# Designing a minibinder for a Weeksellaceae SMI1/KNR4 family protein

The target is an SMI1/KNR4 family protein from Weeksellaceae.

Target sequence: MKTIEIPIQVPNGFKIDSLDKKNSLITCSEIPKDIKEQIKSFQDAISKLGEDDEDVKAFRSIENLEIPKHIIAHLQLIIIAKALNEDWIPDWSDSSQYKYYPWFNMESSSAGGFVYDDFAYCYASTNVGSRLCFKSIELAEYAGKQFKDIYEEYFLIK

Starting binder sequence: GLTFREKQRLFQKIVDEFIEILKKEGIDFDERRVTLLFNEVEKTPEYEYYLRNPEEMKALVRKMLQ

Backbone model:
Amino acid sequence: MKTIEIPIQVPNGFKIDSLDKKNSLITCSEIPKDIKEQIKSFQDAISKLGEDDEDVKAFRSIENLEIPKHIIAHLQLIIIAKALNEDWIPDWSDSSQYKYYPWFNMESSSAGGFVYDDFAYCYASTNVGSRLCFKSIELAEYAGKQFKDIYEEYFLIK
Amino acid sequence: GLTFREKQRLFQKIVDEFIEILKKEGIDFDERRVTLLFNEVEKTPEYEYYLRNPEEMKALVRKMLQ
């Protein structure tokens, strides 16, 4: 076997962006402090959580199987919400902790179609649950707008 | 009347404004207790009146904090 490992030290707060073989350079950029700037794609959410995360492992185990798209979308949203919430986990025994979630226009004939339509909140009872709520209004809005297509796949029967 | 979503927006705005005011006043307060008091107002029959009269809702909660 003709493989070697070359250790690379990436400074804290930086991520690897690219490898330029012609110039023998690895480009790193500063990780934004705002989580919304770190997570713009589903792949970004996976990168934030890491491959050892149980939900990421679940996604990896089914991503190449013929699974209904809405089921895959549900798991993708769970991963996205977990990543955006960072260390925050909803505590349903704490009514002083508001849990937020996006609200969507489901009417296909309206201008704009399926689209984020403000937030809702809960603290003790819900029809949304732990895995799809957010610690802040700002994160709920961001998720609903940035990942609209995945929410659409989850909410609409096509 | 106010829709479900209008009530949600107004309530969250009022809670946030009240907490910000207390922080600017430099008063040591328990944010958890404040939030629970607002939740109690949310459960009253007068809830929609207070949403339409936010300064009265804030005054009620401030009195309850004493």
């Amino acid at each position: 076997m003709k493989t070697i490992e070359i250790p690379i030290q990436v400074p804290n707060g930086f991520k690897i962006d690219s490898l330029d073989k012609k110039n023998s350079l690895i480009t790193c950029s500063e990780i934004p402090k705002d989580i919304k700037e770190q997570i713009k794609s589903f792949q970004d959410a996976i990168s934030k959580l890491g491959e050892d995360d149980e939900d990421v492992k679940a996604f990896r185990s089914i991503e190449n199987l013929e699974i209904p798209k809405h089921i895959i979308a549900h798991l993708q949203l769970i991963i996205i919400a977990k990543a955006l919430n960072e260390d925050w986990i909803p505590d349903w025994s704490d009514s002083s902790q508001y849990k937020y979630y996006p609200w969507f226009n489901m009417e296909s004939s309206s201008a704009g179609g399926f689209v984020y339509d403000d937030f809702a909140y809960c603290y003790a009872s819900t029809n949304v649950g732990s895995r799809l709520c957010f610690k802040s209004i700002e994160l709920a809005e961001y998720a609903g707008k940035q990942f609209k297509d995945i929410y659409e796949e989850y909410f609409l029967i096509k | 009347g106010l829709t479900f979503r209008e009530k949600q927006r107004l309530f969250q705005k009022i809670v946030d404004e009240f907490i910000e005011i207390l922080k600017k006043e430099g008063i040591d307060f328990d944010e958890r207790r404040v939030t629970l008091l607002f939740n109690e107002v949310e459960k009253t029959p007068e809830y929609e009146y207070y949403l339409r009269n936010p300064e009265e809702m804030k005054a009620l909660v401030r009195k309850m904090l004493q």

Every structure and binding outcome here comes from computation, not from experiment.

## 1. Q12L

Q: In the binder's first helix, Q12 lies against target Y98, Y100, F119, Y121 and I137 and hydrogen-bonds to Y100. What does leucine do there?

A: Computed binding goes up, and this candidate becomes the parent sequence, the base for further mutations. L12 touches only target Y98, F119 and Y121. A nonpolar side chain probably suits these aromatic rings better than an amide does.

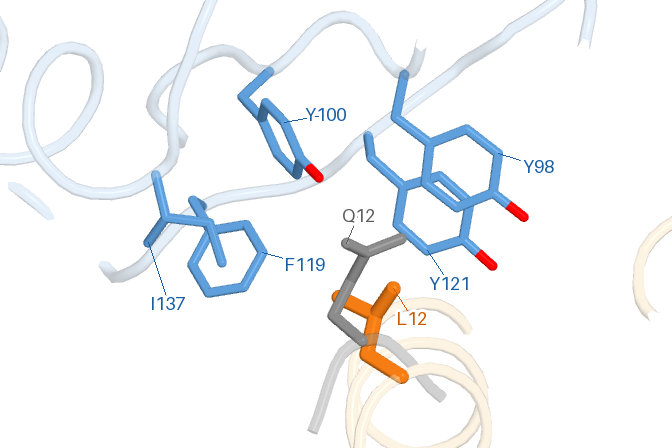
Q12L, with the old side chain in gray, the new one in orange, and target Y98, Y100, F119, Y121 and I137 in blue. Only one of the repeated predictions is pictured each time, with dashes for its possible hydrogen bonds; only those that persist from model to model count as bonds in the text.

## 2. N39P

Q: N39, in the binder's second helix, hydrogen-bonds to target Y98 and the S95 backbone and rests against Y98 and Y123. How does proline fare?

A: It scores far below the parent sequence, and the binder cannot be placed reliably. Proline lacks the side-chain amide for those bonds and may also distort the helix.

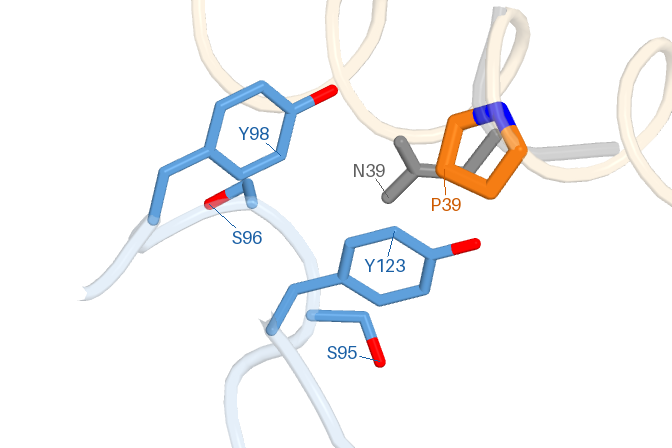
N39P beside target S95, S96, Y98 and Y123.

## 3. R5K

Q: Binder R5 touches target W103 and holds D117 through a salt bridge and a backbone hydrogen bond. What if it becomes lysine?

A: Computed binding hardly moves, and R5 stays. Lysine reproduces those interactions, which suggests that either long, positive side chain serves.

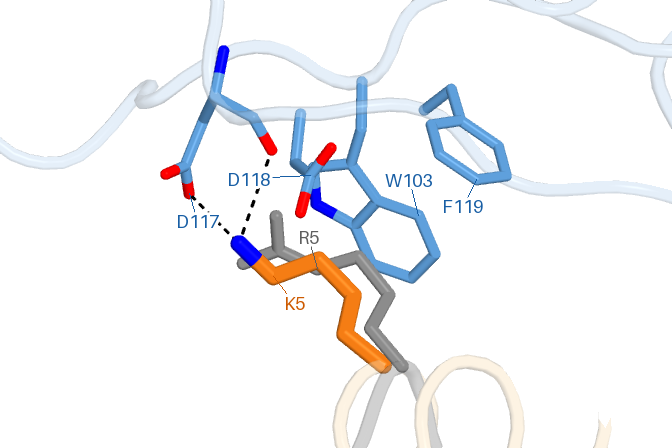
R5K with target W103, D117, D118 and F119.

## 4. R32E

Q: Binder R32 forms a salt bridge with target D94 and leans on S96. What follows when glutamate reverses the charge?

A: The mutation is predicted to be harmless, though it is not kept. E32 still meets target S96, but puts a negative charge near D94. The salt bridge apparently contributes little.

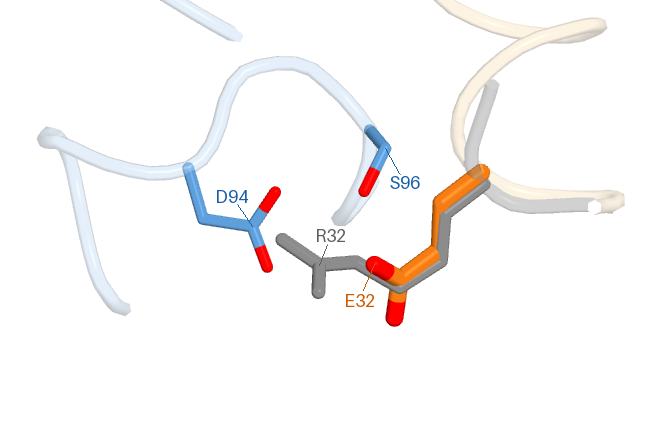
R32E near target D94 and S96.

## 5. R9E

Q: Binder R9 makes a salt bridge to target D118 and lies against F119. What does glutamate do here?

A: The candidate is far less likely to bind, by the model, and has no dependable bound arrangement. An attraction to target D118 has probably turned into repulsion.

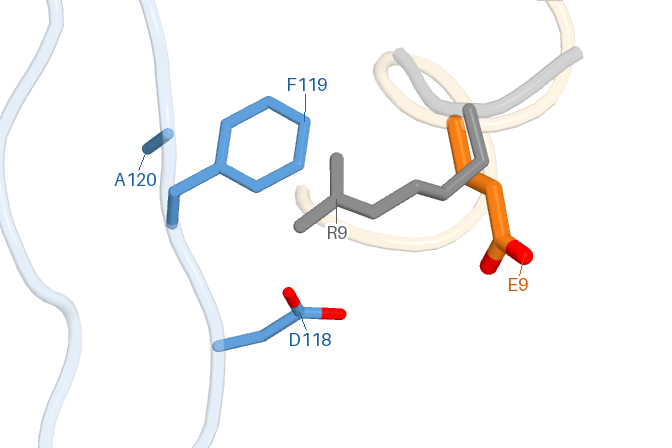
R9E with target D118, F119 and A120.

## 6. F18L

Q: F18, in the binder's first helix, has no lasting contact with the target. Does a change to leucine matter?

A: The candidate scores about level with the parent sequence, which keeps F18. Leucine also stays clear of the target, which may be why little changes.

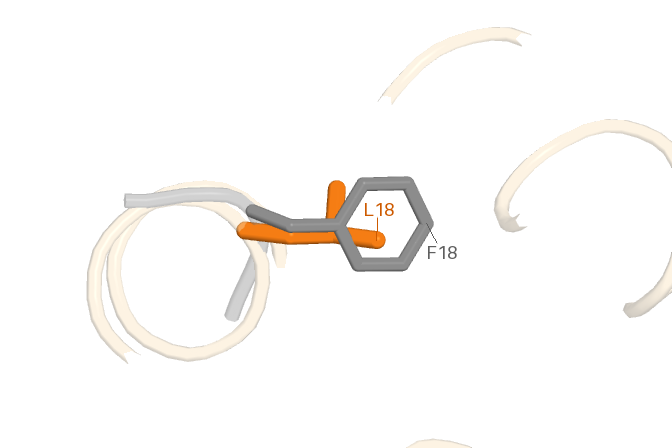
F18L, with no target residue near enough to draw.

## 7. L36E

Q: Binder L36 rests on the target's loop residues S95 and S96. How does glutamate compare?

A: Computed binding goes down. E36 loses those contacts and sits near the like charge of target D94. Since a similar charge is tolerated at binder position 32, the lost packing may be the larger cost.

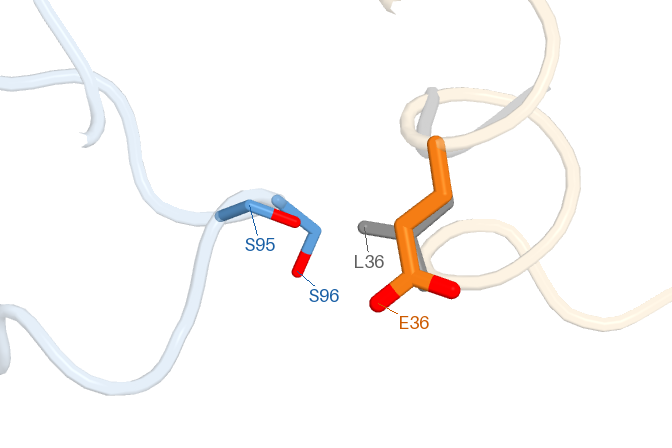
L36E beside target S95 and S96.

## 8. F11H

Q: Binder F11 lies against target Y98 and Y121. What happens with histidine's smaller, more polar ring?

A: F11H is predicted to be helpful and joins Q12L in the parent sequence. H11 only grazes those tyrosines, and binder E42 loses its hydrogen bond to target Y121. The contacts do not explain the gain.

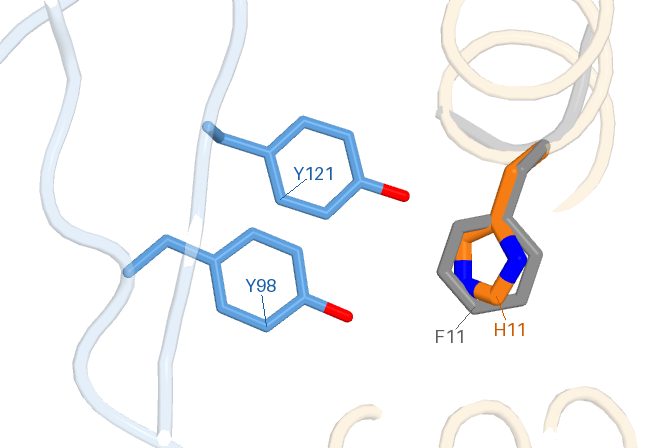
F11H with target Y98 and Y121.

## 9. R32K

Q: Binder R32 now hydrogen-bonds to target S96, besides touching it and pairing with D94. What does lysine change?

A: Computed binding holds steady, so R32 remains. K32 touches target S96 without the hydrogen bond or the salt bridge, another sign that these are dispensable.

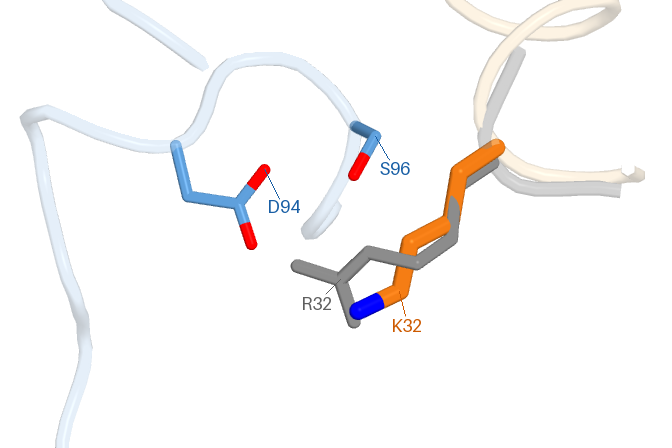
R32K near target D94 and S96.

## 10. L12M

Q: Binder L12 nestles against target Y98, F119 and Y121. How does the longer, unbranched methionine do?

A: It is predicted to be very harmful. M12 also reaches target Y100 and I137, and binder H11 gains packing and a hydrogen bond with target Y121. However, binder R9 no longer lies against target F119 or bonds to its backbone, a loss that may outweigh the additions.

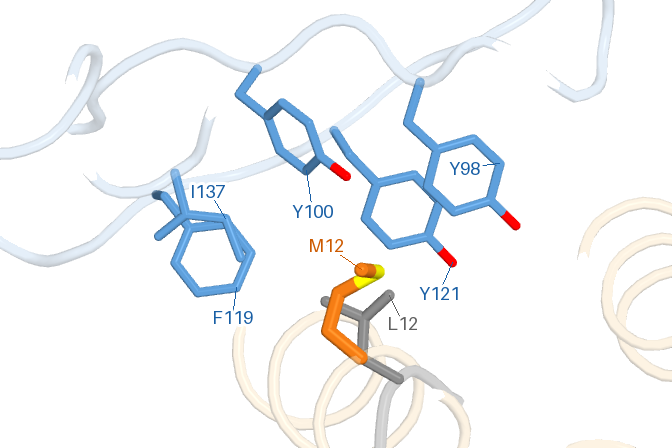
L12M among target Y98, Y100, F119, Y121 and I137.

## 11. V15L

Q: Binder V15, a helical turn beyond L12, makes no consistent target contact. What comes of enlarging it to leucine?

A: The candidate is more likely to bind, by the model, and V15L is carried forward with Q12L and F11H. L15 brushes target Y98, while binder H11 settles against target Y121. The benefit may be partly indirect, and leucine also generally favors a helix more than valine does.

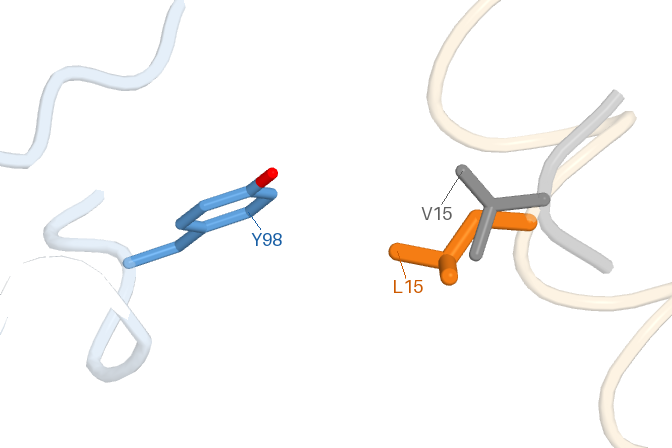
V15L beside target Y98.

## 12. Q8I

Q: Binder Q8 sits against A120 and Y121 on a target strand and hydrogen-bonds to the Y121 backbone. What is the effect of isoleucine?

A: Computed binding goes down sharply. I8 adds contact with target F119, and binder H11 gains a hydrogen bond to target Y121. But isoleucine cannot make glutamine's backbone bond, and binder R9 loses its hold on target F119. Both losses probably contribute.

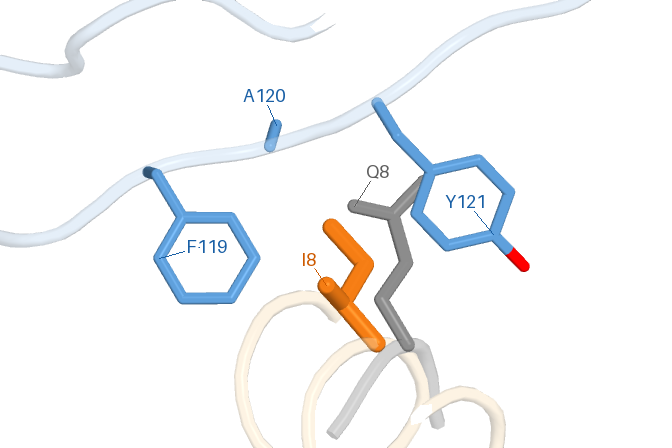
Q8I with target F119, A120 and Y121.

## 13. N39Q

Q: Binder N39 bonds to target Y98 and the S95 backbone while touching Y98 and Y123. What if glutamine extends its amide by one carbon?

A: This candidate scores below the parent sequence. The hydrogen bonds survive, but packing shifts from target Y98 to S95, and binder H11 comes away from target Y121. The shorter amide seems to fit better.

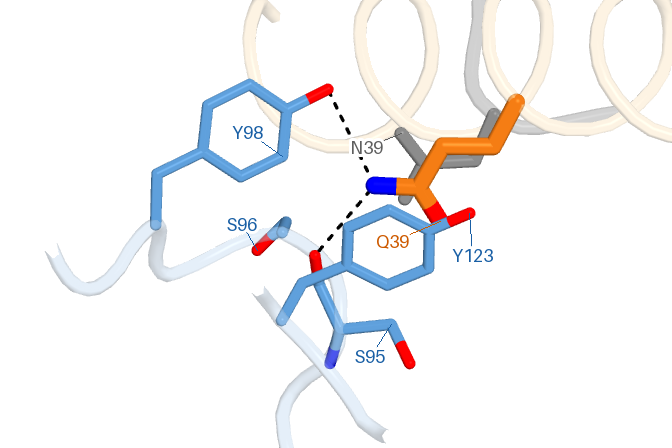
N39Q beside target S95, S96, Y98 and Y123.

## 14. F4N

Q: Early in the binder's first helix, F4 presses against target W103 and A120. How does asparagine fare?

A: The mutation is predicted to be harmful. N4 makes no sustained target contact, presumably because a small polar group cannot cover the nonpolar surface that the ring does.

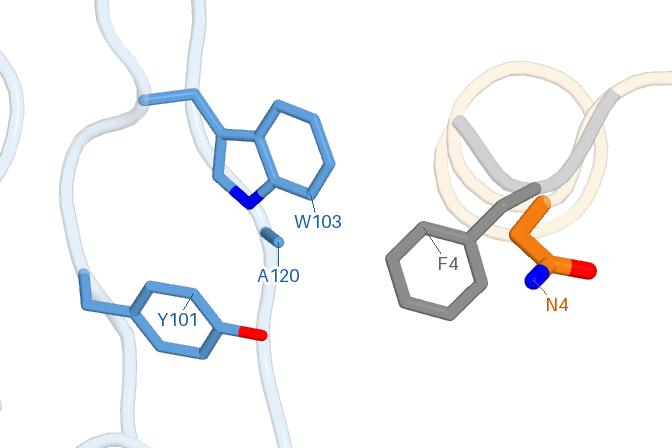
F4N with target Y101, W103 and A120.

## 15. L15M

Q: Binder L15 makes only light contact with target Y98. Does methionine make a difference?

A: Computed binding is essentially unchanged, and L15 is retained. M15 lies more fully against the tyrosine, so closer contact here does not appear to be an advantage in itself.

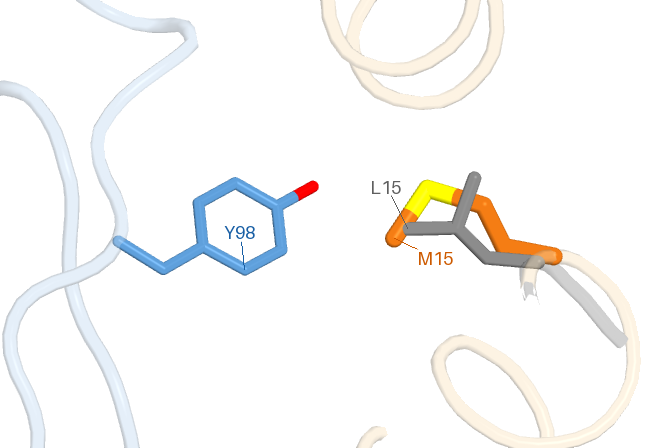
L15M beside target Y98.

## 16. L12V

Q: What if binder L12, in contact with target Y98, F119 and Y121, shrinks to valine?

A: The result is much less likely to bind, by the model. V12 trades target Y98 for I137. Binder H11 and L15 close in on Y98, and H11 bonds to target Y121. Meanwhile, binder Q8 leaves target A120, and binder R9 loses its packing and backbone bond with target F119. The short, branched side chain may make the helix sit differently along the strand.

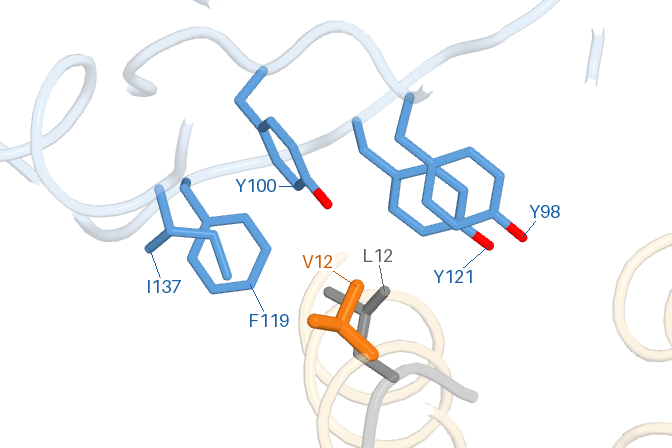
L12V among target Y98, Y100, F119, Y121 and I137.

## 17. Q8F

Q: Binder Q8 touches target A120 and Y121 and bonds to the latter's backbone. How does phenylalanine compare?

A: It scores far below the parent sequence. F8 keeps the packing but not the bond. Although binder H11 gains a hydrogen bond to target Y121, binder R5 and R9 lose their backbone bonds to target D117 and F119, and R5 leaves target W103. As with isoleucine, nonpolar contact seems a poor substitute for bonding to the strand.

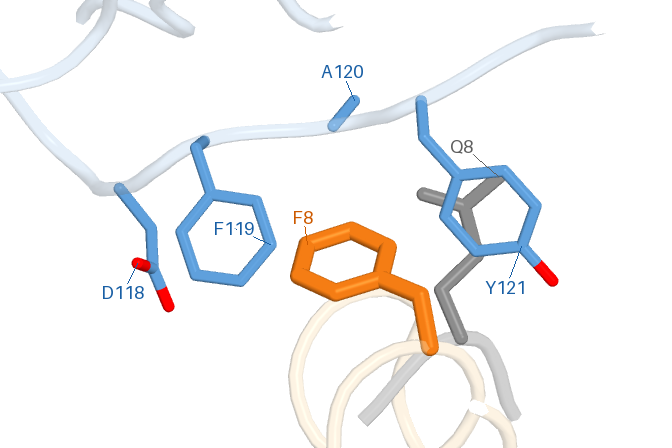
Q8F with target D118, F119, A120 and Y121.

## 18. L12F

Q: Binder L12 faces the rings of target Y98, F119 and Y121. What happens when it becomes phenylalanine?

A: Computed binding goes down steeply. F12 keeps target F119 but exchanges Y98 and Y121 for Y100 and I137, while binder L15 moves against target Y98. Binder R9 again loses its packing and backbone bond with target F119. Methionine and valine do the same, suggesting that leucine's shape matters beyond its nonpolar character.

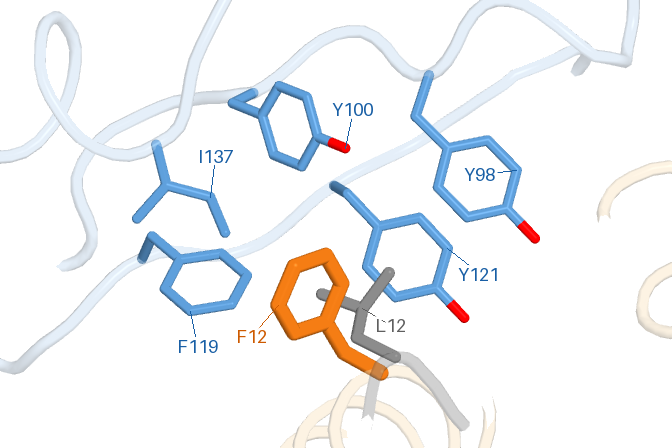
L12F among target Y98, Y100, F119, Y121 and I137.

## 19. R5Y

Q: Binder R5 rests on target W103 and engages both the charge and the backbone of D117. What does tyrosine do in its place?

A: R5Y is predicted to be harmful. Y5 gives up those contacts to touch and hydrogen-bond with target D118. With lysine tolerated here, the missing positive charge is a plausible cause.

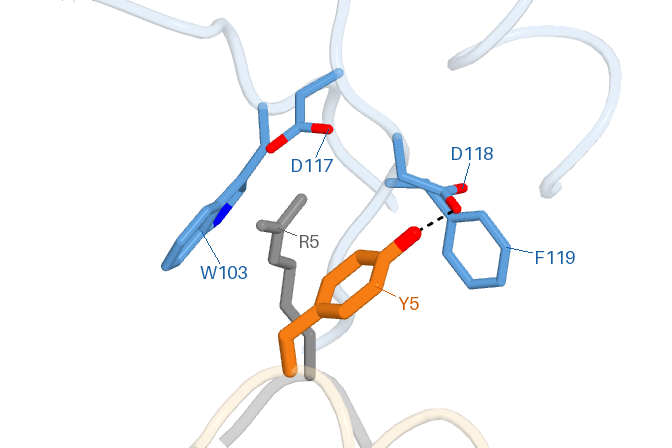
R5Y with target W103, D117, D118 and F119.

## What this target wants from a binder

The best candidate combines Q12L, F11H and V15L. It scores far above the starting binder, and its interface is predicted with confidence.

Final binder sequence: GLTFREKQRLHLKILDEFIEILKKEGIDFDERRVTLLFNEVEKTPEYEYYLRNPEEMKALVRKMLQ

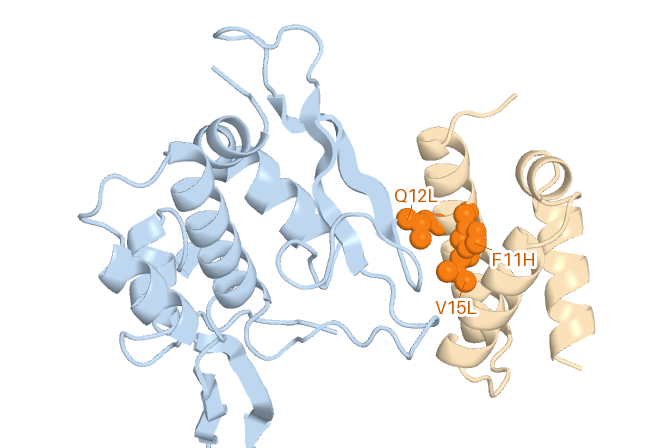
The whole final complex, with the target in pale blue, the binder in pale orange, and the Q12L, F11H and V15L side chains as orange spheres.

On the binder's first helix, the predictions favor side chains that match the target strand from D117 to Y121. These are arginine or lysine at position 5 for target D117, arginine at 9 for D118 and the F119 backbone, and glutamine at 8 for the Y121 backbone. Around them, binder F4 covers target W103 and A120, and binder L12 fits target Y98, F119 and Y121. Histidine is preferred at binder position 11, where in the final model it hydrogen-bonds to target Y98 and lies against Y121. Leucine or methionine serves at 15.

On the second helix, the predictions favor binder L36 against target S95 and S96, and the short amide of binder N39 bonding to target S95 and Y98. Binder T35 and E42 also contact the target but are not varied, while binder positions 18 and 32 tolerate the mutations tried.

The predictions argue against glutamate at binder positions 9 and 36, asparagine at 4, tyrosine at 5, nonpolar residues at 8, proline or glutamine at 39, and methionine, valine or phenylalanine at 12. They also disfavor gaining contacts at the expense of hydrogen bonds to the target strand's backbone.